Substitutions in a minibinder directed at SdhE

The target is the FAD assembly factor SdhE from Alphaproteobacteria.

Target sequence: MEAGMSDELETIRRKLRFRSLRRGTKESDLVIGGFADLHLQDLSKEQLRQFEELLDENDQDVLSWVINMTPPPDRFDCGVLEMMRDFKKNL

Starting binder sequence: SIRDRVYEILEKKRRGFDVKREFYDYLRSLGVSEKKAKELVDLLKYVPVDSPEAISQTAALYARDIREVLANQ

A model of the two together, with the target as the first chain:
């Protein structure tokens, strides 16, 4: 049970690491990829799910939400987005 | 090395070849389980191959993950 859940989480983390590796612009690489490099192994299962949903979105939309240029959809008013905002401020 | 072989496979992907079978067979030859080999091959859909730098970074990540899988199974 615990070993199976740990393997499941590592599979999810590996997937998200690959999805974050190269996003296609310098800014998205720094913000999204950099956030993943620093925080991904520390995210809970729920936070990983939230991050995965953000990665499904257009990177420019995500970046606009991170810098508070546009408001996010309600489903992304979440703790992971706030962590990304904090990460961006410290760049 | 694992990294070099993965780099070669990713270069074929950049050239437009379907590398899924070749990568799977390679992973199996290293002793990676069927389940983990399928998971690692599936990650190819997320791999950008538009520059040598992207391929090199991805090969390094794959090499690390392949070694972790082998160590833990």
């Amino acid at each position: 049970m615990e070993a199976g859940m740990s393997d499941e989480l590592e599979t999810i983390r590996r997937k998200l690491r690959f999805r974050s590796l190269r996003r296609g612009t310098k800014e998205s690489d720094l913000v999204i990829g950099g956030f993943a490099d620093l925080h991904l192994q520390d995210l809970s299962k729920e936070q990983l799910r939230q991050f995965e949903e953000l990665l499904d979105e257009n990177d420019q939309d995500v970046l606009s939400w991170v810098i508070n240029m546009t408001p996010p959809p309600d489903r992304f008013d979440c703790g992971v987005l706030e962590m990304m905002r904090d990460f961006k401020k410290n760049l | 090395s694992i990294r070099d072989r993965v780099y070669e496979i990713l270069e074929k992907k950049r050239r437009g070849f379907d590398v899924k079978r070749e990568f799977y067979d390679y992973l199996r030859s290293l002793g990676v389980s069927e389940k983990k080999a399928k998971e690692l091959v599936d990650l190819l859909k997320y791999v950008p191959v538009d520059s040598p730098e992207a391929i090199s970074q991805t090969a390094a990540l794959y090499a690390r993950d392949i070694r972790e899988v082998l160590a833990n199974q």

All structures and effects on binding described here are computed, and are best read as plausible estimates rather than measurements.

The first variant makes the substitutions L61I and V69Q in helix 4 of the starting binder, which serves as the incumbent. Leu61 lies against target Arg17 and Phe18, while Val69 only grazes target Arg14. The variant comes out behind in the prediction and has no reliable placement on the target. Isoleucine branches closer to the backbone than leucine and may fit less well, but its effect cannot be separated from that of the glutamine.

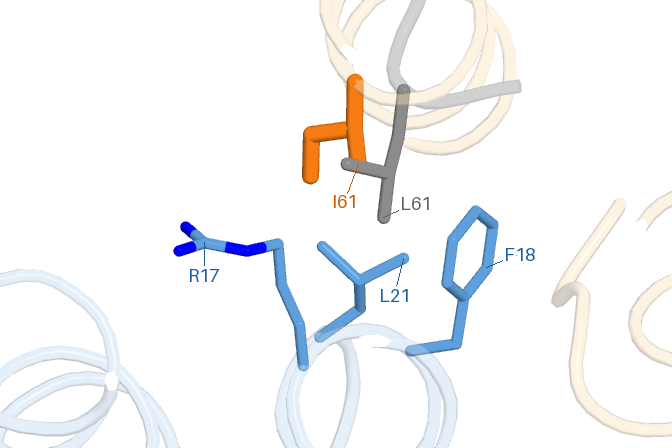
The L61I site, with the old side chain in gray, the new one in orange, and target Arg17, Phe18 and Leu21 in blue. Throughout, dashed lines are the polar contacts of just the one model drawn; some don't hold up in repeat predictions, and the text doesn't count them.

The second variant combines Y46R in helix 3 with D50A in the following loop. Binder Tyr46 rests on target Lys15, Phe18 and Arg19, and binder Asp50 forms a salt bridge with target Arg22. Predicted affinity falls sharply, and no dependable complex emerges. Adding a positive charge and removing a negative one probably both work against binding to so basic a surface.

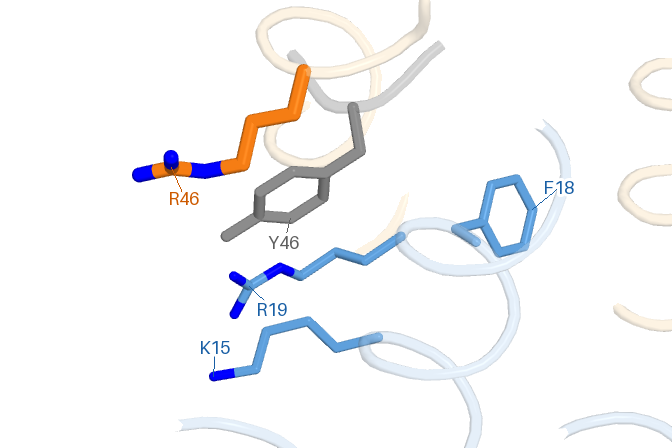
Y46R superimposed on the incumbent's pose, beside target Lys15, Phe18 and Arg19.

L43V and Y46N alter neighboring turns of helix 3. Binder Leu43 sits against target Arg14, Lys15 and Phe18, overlapping the patch covered by the tyrosine. This variant is expected to be a much weaker binder, and its position on the target is uncertain. Both replacements are smaller, so a likely cause is lost packing against the target's aromatic ring and the hydrocarbon stems of its basic side chains.

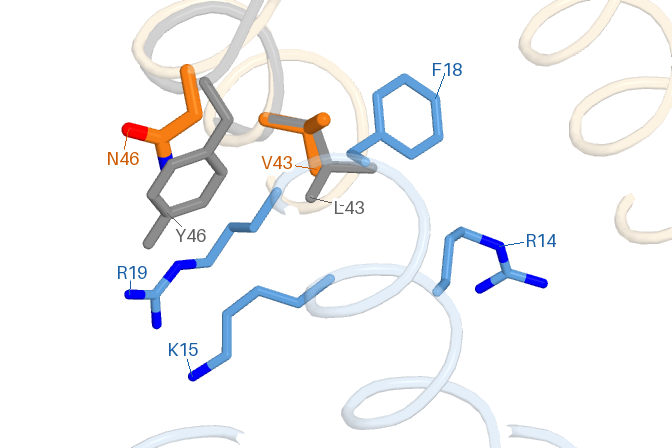
L43V and Y46N overlaid on the incumbent's pose, with target Arg14, Lys15, Phe18 and Arg19.

Next, Y46D replaces the same tyrosine, while Q57K changes a helix 4 glutamine that lightly brushes target Leu21. Predicted binding is reduced, with no well-defined bound arrangement. An aspartate might seem a natural partner for target Lys15 and Arg19, but in this pairing its charge apparently does not make up for the broad surface of the ring.

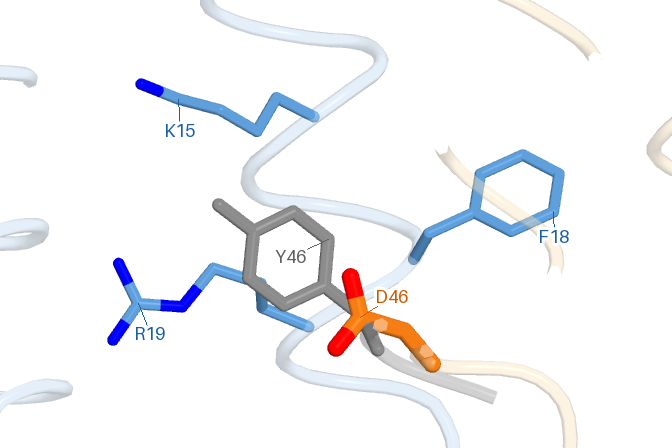
Y46D near target Lys15, Phe18 and Arg19.

L43F and Y62N change two binder residues that both contact target Phe18, the leucine from helix 3 and the tyrosine from helix 4. The pair is predicted to impair binding severely, and the binder cannot be placed with confidence. Phenylalanine may crowd position 43, asparagine may leave the target ring poorly covered, or both may contribute.

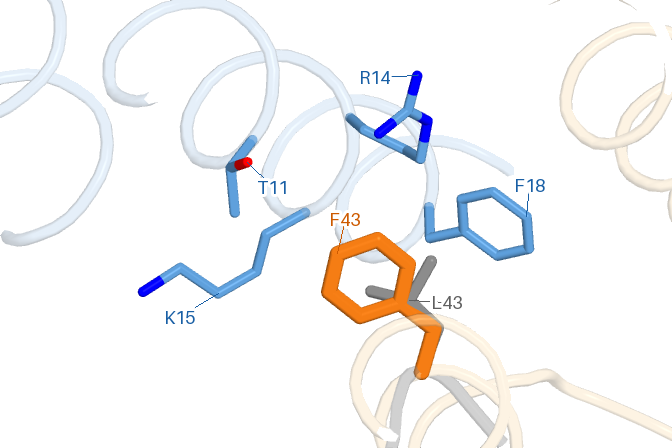
L43F laid onto the incumbent's pose, among target Thr11, Arg14, Lys15 and Phe18.

L43M changes only the leucine that meets target Arg14, Lys15 and Phe18. Predicted affinity falls. Methionine reaches the same residues, and elsewhere binder Glu68 is no longer close to the like charge of target Glu10, so the contacts do not explain the loss. Perhaps the compact, branched leucine fills this site better than a flexible chain of similar size.

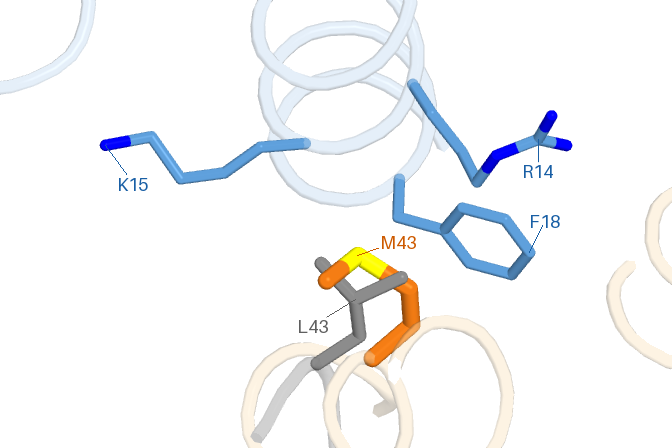
L43M with target Arg14, Lys15 and Phe18.

L43F with Y46L moves the aromatic ring one turn along helix 3, at positions whose original residues share target Lys15 and Phe18. The variant comes out far behind in the prediction, without a trustworthy binding geometry. Both positions remain hydrophobic, which suggests that the shape of each side chain matters as well as its oiliness.

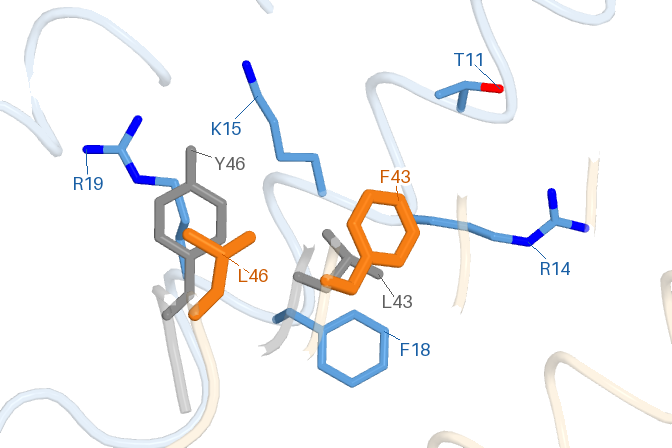
L43F and Y46L beside target Thr11, Arg14, Lys15, Phe18 and Arg19.

The eighth variant pairs K36N with Y62E. Binder Lys36, in helix 3, forms a salt bridge with target Asp7 but also lies near the positive target Arg14; binder Tyr62 leans on target Phe18. Predicted binding is greatly reduced, and the complex is poorly defined. Any relief from repulsion is presumably outweighed by losing the salt bridge, by placing a carboxylate beside a nonpolar ring, or by both.

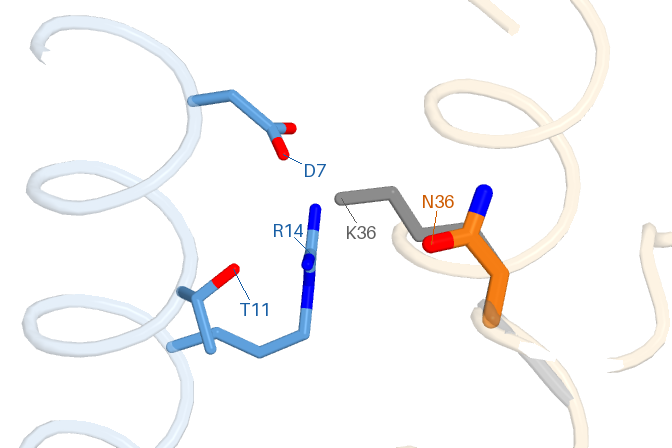
K36N superimposed on the incumbent's pose, with target Asp7, Thr11 and Arg14.

A54I and T58A enlarge one helix 4 side chain and trim another. Ala54 makes glancing contact with target Arg22, and Thr58 rests against target Leu21. Predicted affinity rises, and this variant becomes the incumbent. The new residues touch the target only lightly, Ile54 at target Leu21 and Arg22, and Ala58 at target Phe18 and Leu21. Elsewhere, binder Pro48 gains packing against target Leu21 and binder Glu68 gains a salt bridge to target Arg14, while binder Lys35 loses its salt bridge to target Asp7 and binder Glu39 its hydrogen bond to target Thr11. These scattered changes suggest that the binder settles a little differently, although neither substitution can be credited alone.

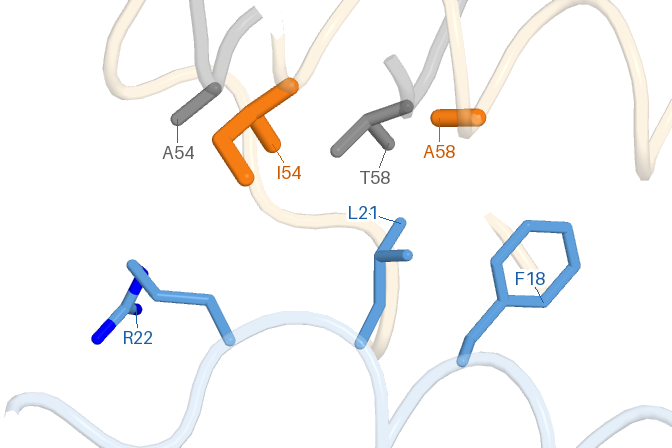
T58A and A54I near target Phe18, Leu21 and Arg22.

On this new background, Y46K and L61E introduce charges at two packing positions. Binder Tyr46 now contacts target Lys15, and binder Leu61 meets target Arg17, Phe18 and Leu21. The variant is expected to be a far weaker binder and has no convincing placement. Lysine would face a like charge, and glutamate would be partly buried against nonpolar groups; either could be costly.

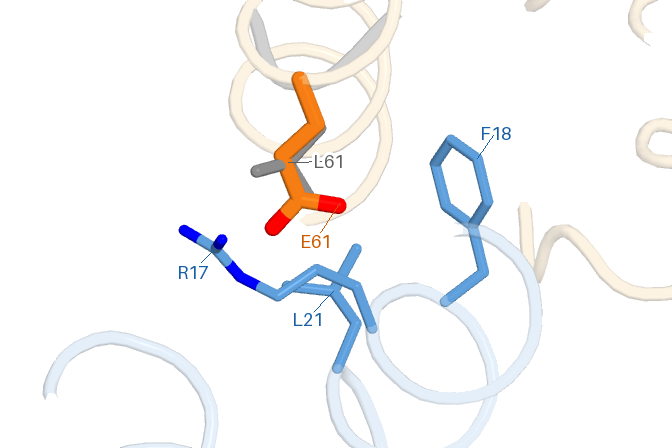
L61E overlaid on the incumbent's pose, with target Arg17, Phe18 and Leu21.

Y46L is then combined with E68N. The tyrosine lies along target Lys15, while Glu68, in binder helix 4, pairs with target Arg14 and sits near the negative target Glu10. Predicted affinity falls steeply, leaving the bound orientation unresolved. Loss of the ring and loss of the salt bridge are both plausible causes.

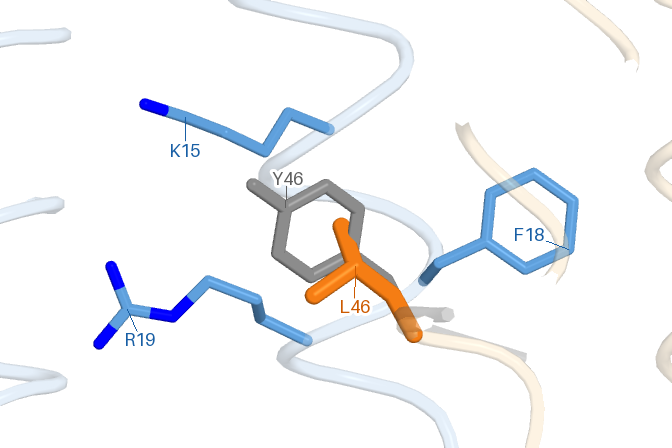
Y46L beside target Lys15, Phe18 and Arg19.

L43E and I54V replace the leucine nestled against target Arg14, Lys15 and Phe18 and shorten the isoleucine that skims target Leu21 and Arg22. Together they are predicted to impair binding greatly, and no reliable complex results. The glutamate is the likelier cause, though it is not tested alone: despite the positive charges nearby, position 43 seems to need nonpolar packing.

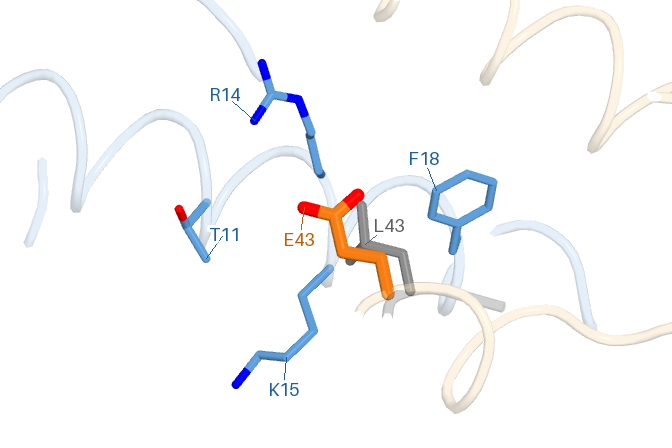
L43E among target Thr11, Arg14, Lys15 and Phe18.

E68F, on its own, puts an aromatic ring in place of the acid lying near target Glu10 and bridging to target Arg14. The variant comes out behind in the prediction. Phe68 makes only marginal contact with those residues. Repulsion and attraction are removed together, and the result suggests that the attraction is worth more.

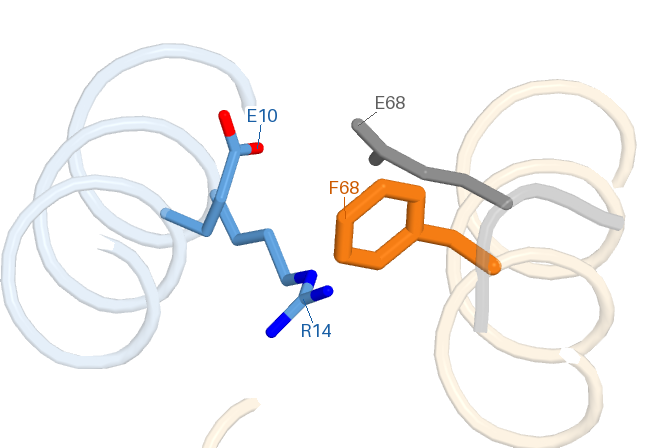
E68F with target Glu10 and Arg14.

Y62L exchanges the helix 4 tyrosine that contacts target Phe18 for a smaller, aliphatic residue. Predicted binding is improved, and Leu62 joins Ile54 and Ala58 in the incumbent. The leucine still lies against target Phe18; binder Asp65 gains a salt bridge to target Arg17, while binder Leu43 loses its packing against the target ring. Position 62 evidently need not be aromatic. A compact hydrophobic residue may allow a closer fit while preserving nonpolar contact that asparagine and glutamate would not supply.

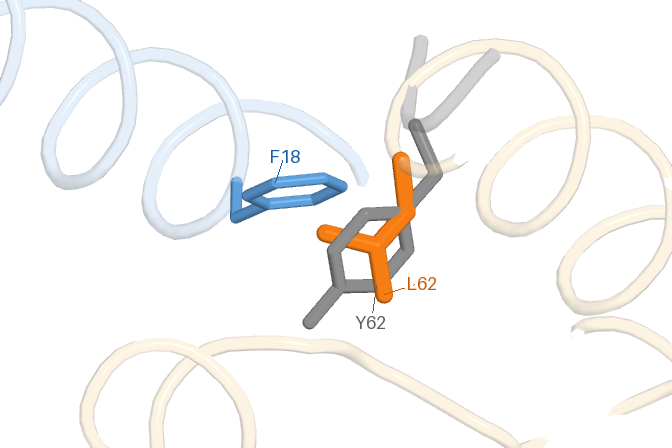
Y62L beside target Phe18.

E68R reverses the charge of the binder glutamate paired with target Arg14. Predicted affinity falls a long way. Arg68 merely brushes target Glu10, the bridge to target Arg14 disappears, and binder Asp65 loses its bridge to target Arg17. Taken with E68F, this implies that position 68 does more as an acid facing the target's arginine than as a base facing its glutamate.

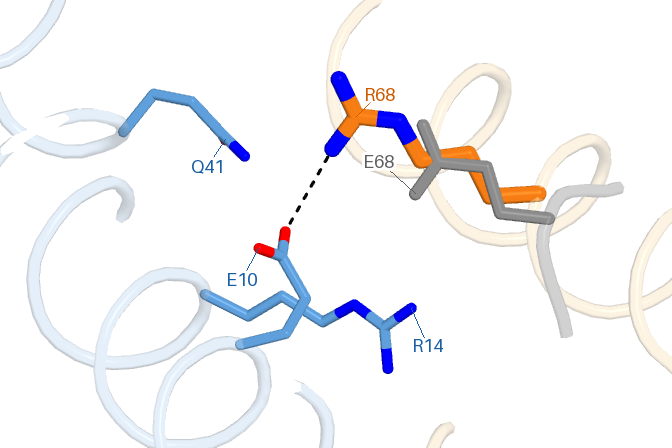
E68R with target Glu10, Arg14 and Gln41.

P48K changes the loop proline that contacts target Leu21 and Arg22, and the accompanying I54A restores alanine where the isoleucine now presses on target Arg22. The variant comes out ahead in the prediction and becomes the incumbent. Binder Lys48 and Ala54 both pack against target Arg22. Binder Lys36 gains a hydrogen bond to target Thr11 but approaches the like charge of target Arg14, as binder Glu39 does that of target Asp7. Binder Leu61 loses its packing with target Leu21, and binder Asp65 its bridge to target Arg17. These mixed changes do not clearly explain the gain. Removing proline may let the loop adjust, but the two substitutions are not separated.

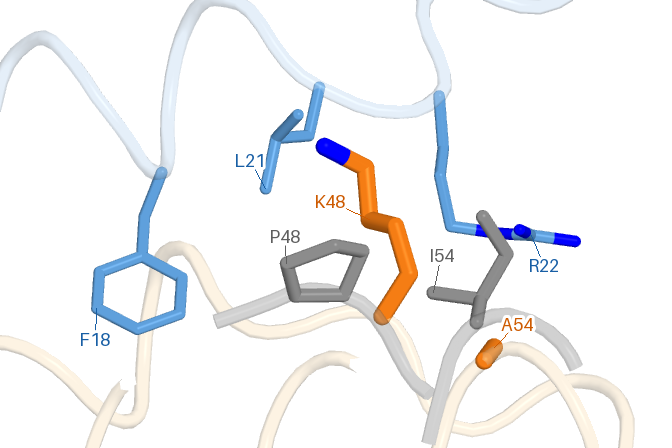
P48K and I54A near target Phe18, Leu21 and Arg22.

L62F and V69A return a ring to the position where leucine meets target Phe18 and shorten the valine at the fringe of target Arg14. Predicted binding is much reduced. Phe62 still contacts target Phe18, Ala69 has no consistent partner, and target Thr11 loses its hydrogen bonds to binder Lys36 and Glu39, along with its packing against the latter. The larger ring may lever helix 3 away, which would agree with the advantage of leucine over tyrosine, although V69A may also contribute.

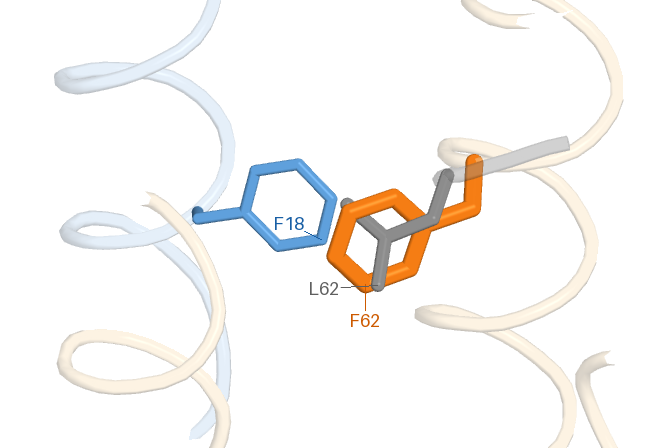
L62F beside target Phe18.

The best design overall is therefore the sixteenth variant, which differs from the start by P48K, T58A and Y62L, position 54 having returned to alanine. It is expected to be a much stronger binder than the starting design, and its interface is predicted with confidence.

Final binder sequence: SIRDRVYEILEKKRRGFDVKREFYDYLRSLGVSEKKAKELVDLLKYVKVDSPEAISQAAALLARDIREVLANQ

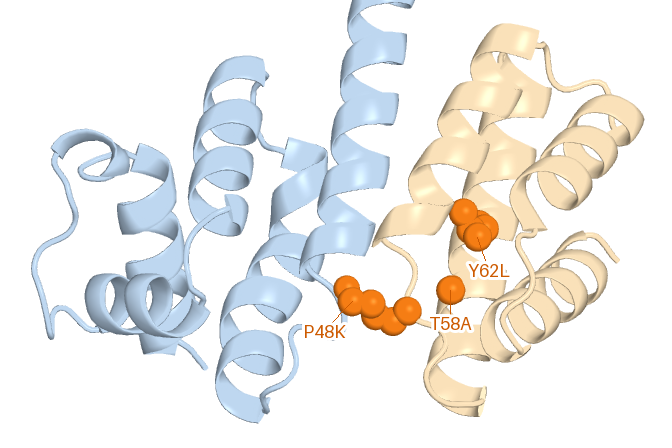
The whole final complex, with the target in pale blue, the binder in pale orange, and the side chains that differ from the start as orange spheres.

For this target, the predictions favor a close-fitting nonpolar cluster around its Phe18, supplied by binder Leu43, Tyr46, Val47, Leu61 and Leu62. Single substitutions support leucine over methionine at position 43 and leucine over tyrosine at position 62. Binder Tyr46 also covers target Lys15 and Arg19, and every variant that replaces it or binder Leu61 is predicted to bind less well, though each carries a second substitution. Alanines at binder positions 54 and 58 and lysine at 48 belong to the favored combination, but their separate contributions are unknown.

Around this cluster, the predictions favor acids facing the target's arginines: binder Asp65 and Glu68 for target Arg14, and binder Asp50 for target Arg22, which also receives a hydrogen bond from binder Ser51 and packing from binder Lys48 and Ala54. At the other end of the site, binder Lys36 pairs with target Asp7 and joins binder Glu39 in hydrogen bonding to target Thr11. The predictions argue against charged or small polar residues in the nonpolar cluster, aromatic rings at binder positions 43 and 62, and removing or reversing the negative charge at position 68.